How does a nanobody grip a surface where greasy side chains sit right beside charged ones? Covering hydrocarbon is usually favorable, but any polar group buried along with it needs a partner to replace the water it loses. That is the problem posed by this site on a type II toxin-antitoxin system HicB family antitoxin from Brachyspira, possibly a single domain of the protein.

Target: MNKKFFAYIEYDKETDVYVGYIPSIAGAHTQADTLEELYIKLKEVLDLCLEEMDSDEINTIPEFVKIEEIELV

Starting nanobody: EVQLQASGGGLVQAGGSLRLSCAASGRGASRDDVAWFRQAPGKEREFVTAIDWNGRFTSYTDSVKGRFTISRDNAKNTVYLEMNSLKPEDTAVYYCATSSLGIFKLLSREGLYDYWGQGTQVTVSS

All structures and binding changes here come from computational prediction, with nothing measured at the bench. Residues are numbered sequentially along each chain, not by an antibody scheme. Each candidate is compared with the parent, meaning the best design so far.

We begin with I103Y in the nanobody's CDR3. The starting design cannot be placed reliably on the target, so I103 has no dependable contacts. The predicted effect is neutral. The tyrosine lies against target I25, A28 and C49, but reaching these hydrophobic residues is apparently not enough, and the parent stays.

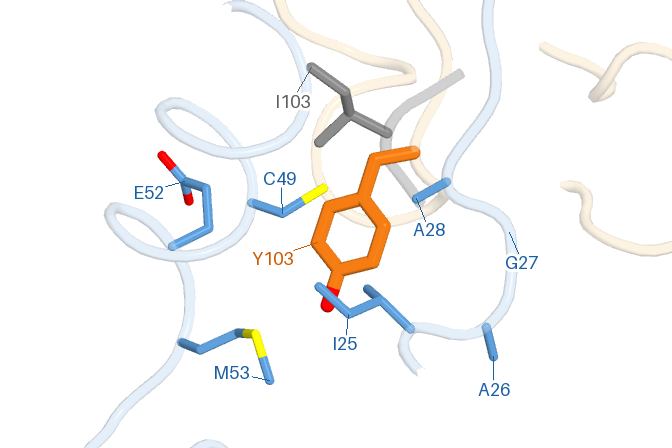
Close-up of I103Y near target I25, A28 and C49, with the old side chain in gray, the new one in orange and target residues in blue. The close-ups each come from a single predicted structure, whose polar contacts are dashed; the discussion ignores those that don't recur across predictions.

I103L swaps the same isoleucine for its isomer. Again the prediction shows essentially no change. The binding pose remains uncertain, so moving the branch point seems to solve nothing.

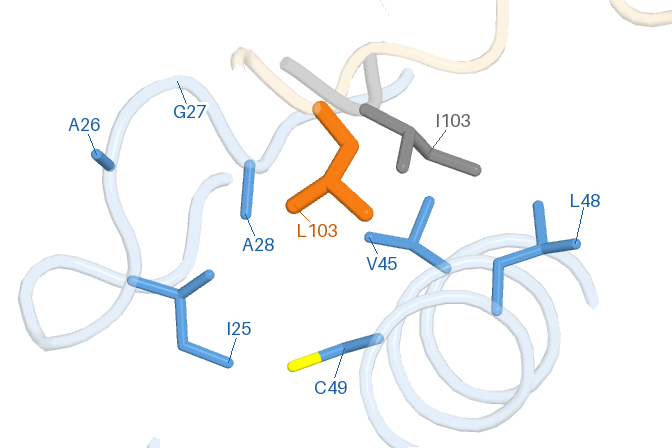
I103L with target A28, V45, L48 and C49 among the surrounding residues.

I103V shortens that isoleucine by one carbon. The predicted effect is strongly positive, and this becomes the parent. V103 nestles against V45, L48 and C49 on the target's helix. Isoleucine is also beta-branched, so size is the likelier explanation: valine may fit a hydrophobic space where the three larger residues sit poorly.

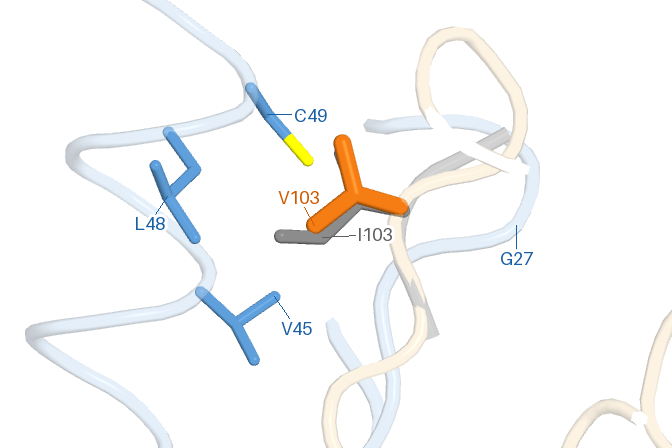
I103V beside target G27, V45, L48 and C49.

L106R changes a CDR3 leucine that rests on target L48 and E52. Here the predicted effect is negative. Arginine keeps both contacts and forms salt bridges with E51 and E52, but nanobody L101 loses target K41, V103 loses V45, and a backbone hydrogen bond between nanobody G28 and target T15 disappears. Exposed ion pairs probably repay too little for the disturbed packing.

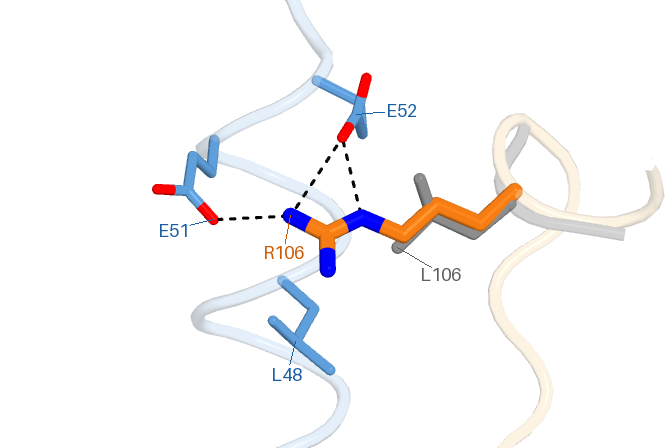
L106R with target L48, E51 and E52.

L106G removes that side chain from L48 and E52 altogether. The predicted effect is negative, so leucine stays. Glycine only grazes E52. Nanobody R109 gains a salt bridge to target E51, while nanobody W53 leaves target V19 and Y21 and the G28 bond to T15 breaks. Both results suggest that position 106 needs a hydrophobic side chain over L48.

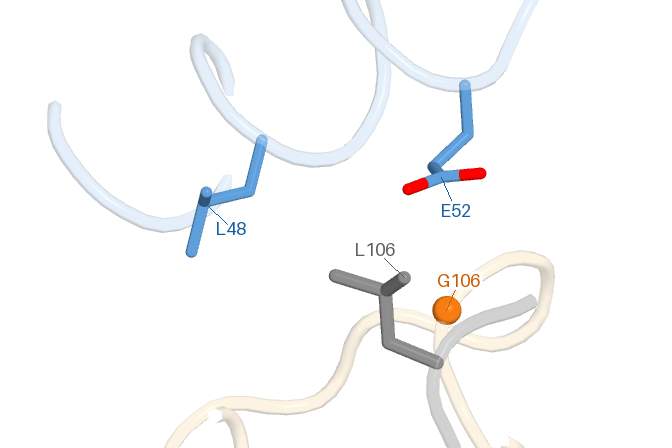
L106G next to target L48 and E52.

In CDR2, F57R replaces a ring lying across target loop residues A26 and G27. This candidate has a negative predicted effect. Arginine still touches both, but W53 loses V19 and Y21, and G28 loses T15. An alanine and a glycine have no side chain charge to offer, so they probably suit a nonpolar cover better.

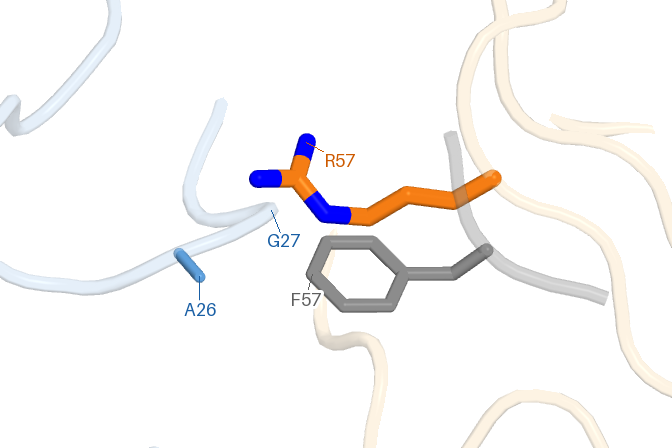
F57R over target A26 and G27.

F57L puts an aliphatic side chain in place of the same ring on A26 and G27. Predicted binding is about unchanged, and the parent is kept. Leucine touches only A26, nanobody D33 picks up target H29, and the G28 bond to T15 is lost. Hydrophobic character seems to matter more here than aromaticity.

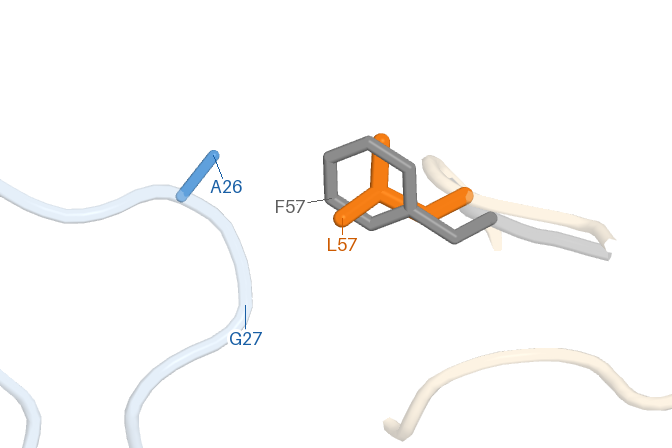
F57L alongside target A26 and G27.

Back in CDR3, F104P changes a phenylalanine that contacts target A26. The predicted effect is positive, so the parent is now I103V+F104P. Proline sits against target G27 instead. Its ring restricts the backbone and may hold the loop in a useful shape, though the contact change alone does not explain the gain.

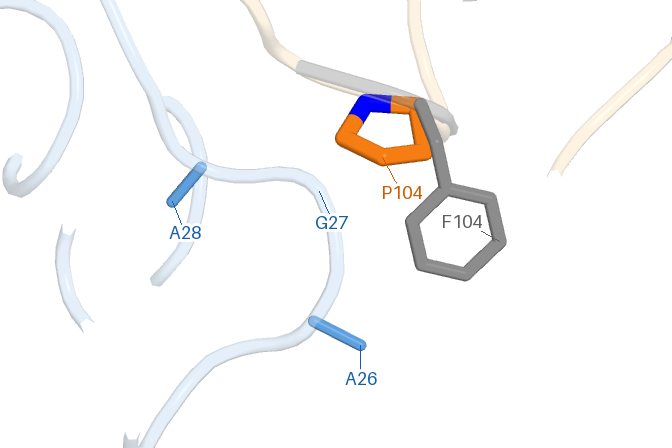
F104P near target A26, G27 and A28.

G102H adds a side chain to a CDR3 glycine whose backbone hydrogen-bonds to the backbone of target H29. The predicted effect is strongly negative. The bond survives and the new ring touches H29, but F57 comes off A26 and G27, and G28 loses T15. Such a close backbone approach probably leaves little room for histidine, or needs a conformation that glycine adopts more easily.

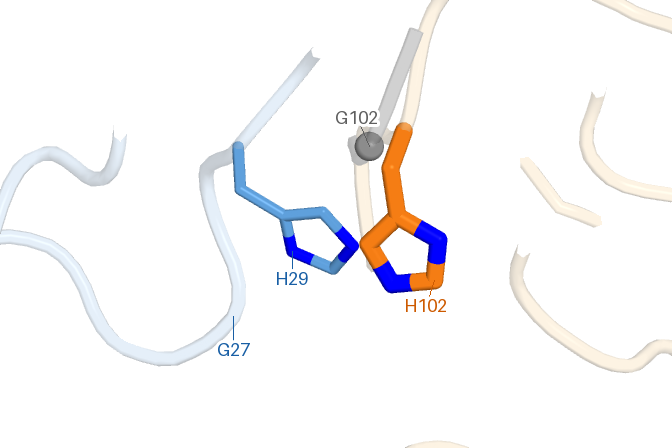
G102H with target G27 and H29.

L101I rearranges a CDR3 leucine that spans K41, E44 and V45 on the target's helix. For this mutation the predicted effect is negative. Isoleucine keeps only V45. Branching closer to the backbone likely stops it from reaching the hydrocarbon stems of K41 and E44.

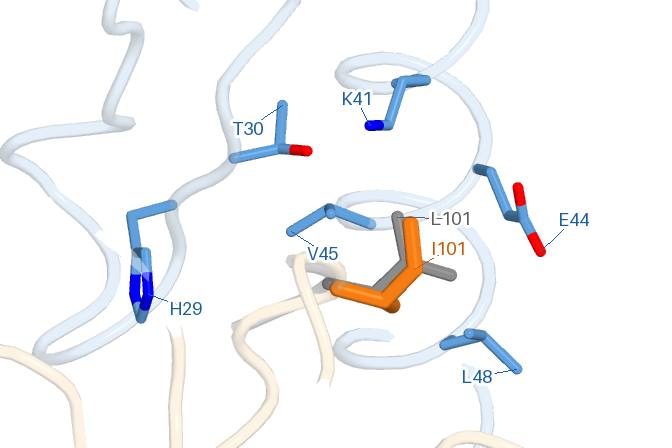
L101I facing target K41, E44 and V45.

F57Q offers a neutral, polar amide in place of the ring on A26 and G27. The predicted effect comes out negative. Glutamine merely brushes G27, W53 loses V19 and G28 loses T15, although nanobody R31 gains contact with target Q31. As with arginine, a polar tip seems a poor match for this loop.

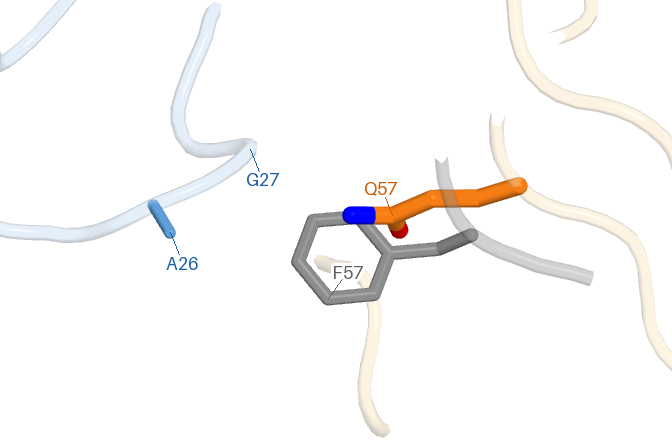
F57Q by target A26 and G27.

R31Y changes a CDR1 arginine that forms a salt bridge with target D12, touches T15 and V19, and hydrogen-bonds through a backbone group with H29. The predicted effect is positive, making I103V+F104P+R31Y the parent. Tyrosine hydrogen-bonds to D12, lies against D12, V17, V19 and Q31, and keeps the H29 bond. It plausibly covers the strand valines better while still giving the aspartate a partner. The G28 bond to T15 vanishes here too, so its loss is a weak explanation for the earlier setbacks.

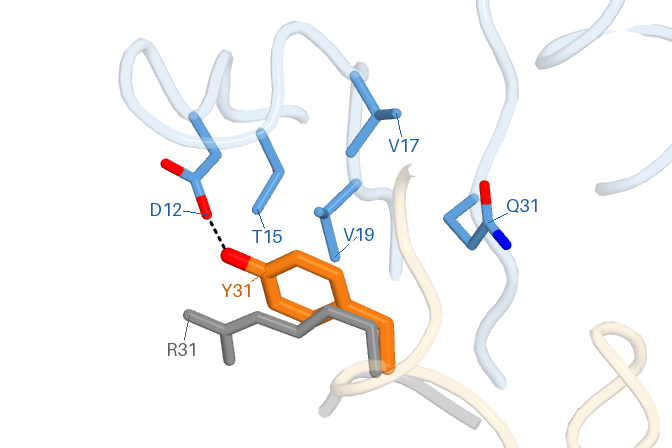
R31Y among target D12, T15, V17, V19 and Q31.

S100R enlarges a CDR3 serine that touches target Q31 and makes hydrogen bonds with K41 and, through a backbone group, T30. The predicted effect is large and negative. Arginine keeps the T30 bond and makes one to Q31, but the K41 bond is gone and Y31 loses its contact with Q31. Crowding, plus a positive charge near a lysine, is the likely cause.

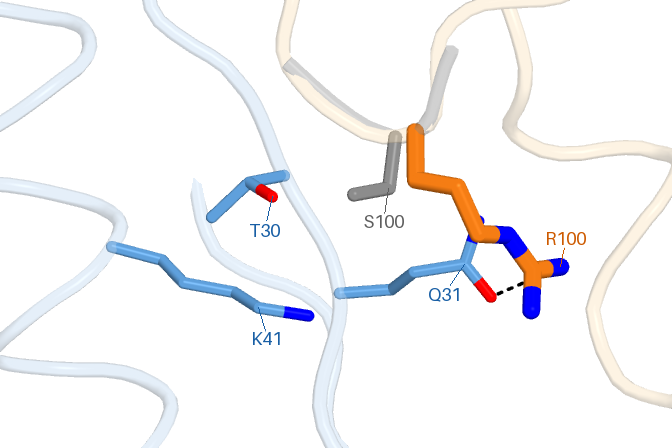
S100R with target T30, Q31 and K41.

G28A adds a methyl group to a CDR1 glycine that has a backbone hydrogen bond with target Q31. The predicted effect is negligible, so it is not carried forward. Alanine retains the bond and touches target V17. There seems to be room for a methyl, but little reward for it.

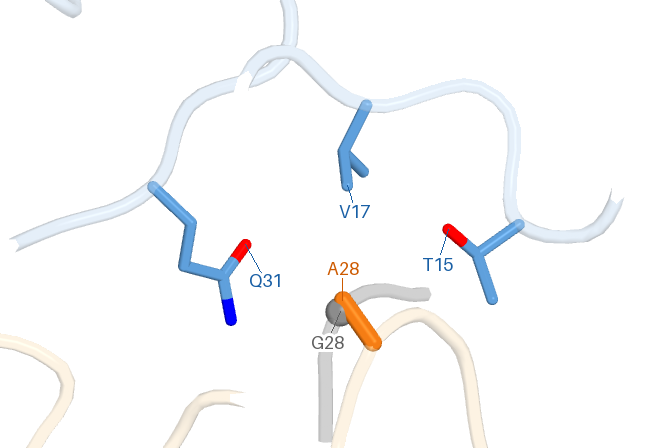
G28A near target T15, V17 and Q31.

L101K puts a charge where leucine lies across K41, E44 and V45. The predicted effect is sharply negative. Lysine holds only V45 and makes no salt bridge with E44. Nanobody P104 gains target L48 and C49, and nanobody D33 bonds to H29, but R27 loses its packing and salt bridge with target D16, and Y31 loses its H29 bond. Like isoleucine, lysine appears to lack leucine's fit, and its charge near K41 may add to the cost.

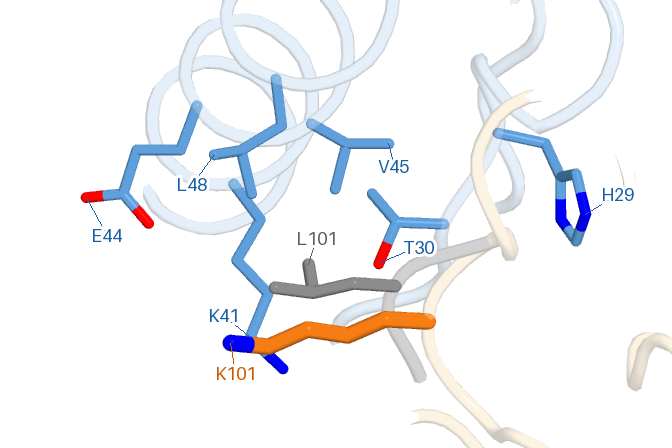
L101K facing target K41, E44 and V45.

F57G strips away the ring that covers A26 and G27. The result is a negative predicted effect. Glycine makes no lasting contact with the target, consistent with this position needing a sizeable nonpolar side chain.

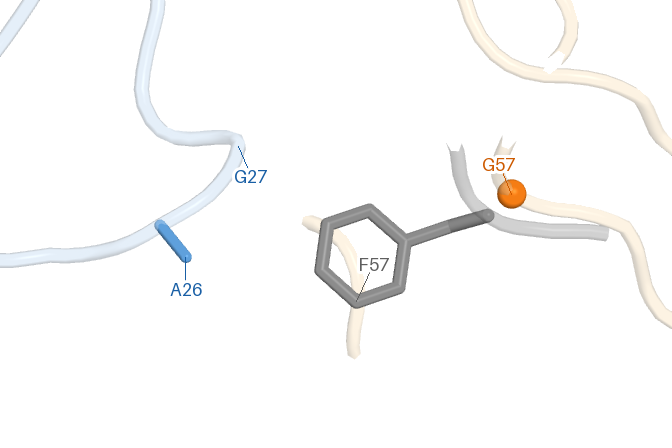
F57G opposite target A26 and G27.

The best design overall is I103V+F104P+R31Y. Its predicted binding is far better than the start's, though the modelled interface is only moderately confident.

Final nanobody: EVQLQASGGGLVQAGGSLRLSCAASGRGASYDDVAWFRQAPGKEREFVTAIDWNGRFTSYTDSVKGRFTISRDNAKNTVYLEMNSLKPEDTAVYYCATSSLGVPKLLSREGLYDYWGQGTQVTVSS

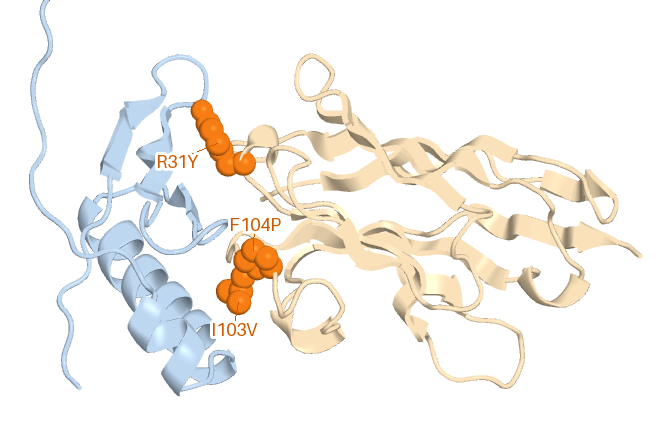
The whole final complex, with the target in pale blue, the nanobody in pale orange and the side chains that differ from the start as orange spheres.

For this target, the predictions favor a closely fitted hydrophobic CDR3 against the helix: leucine at nanobody position 101 across target K41, E44 and V45, a compact valine at 103 against V45, L48 and C49, and leucine at 106 over L48. They favor small residues where CDR3 meets the target's strand, with S100 bonding to T30 and K41, and G102 pairing with the H29 backbone. The target's A26 and G27 loop suits proline at 104 and phenylalanine or leucine at 57. On the strands, tyrosine at 31 combines cover for V17 and V19 with a hydrogen bond to D12.

Other modelled contacts were never mutated, so their value is unknown: nanobody R27 with target D16 and D33, nanobody D32 with Q31, W53 with V19 and H29, and K105 with E52 and E57.

The predictions argue against bulk at 100, 102 and 103, polar side chains at 57, and glycine at 57 or 106. They also discourage trading packing for positive charge, since every arginine or lysine introduced lowers predicted binding, even when it forms new salt bridges.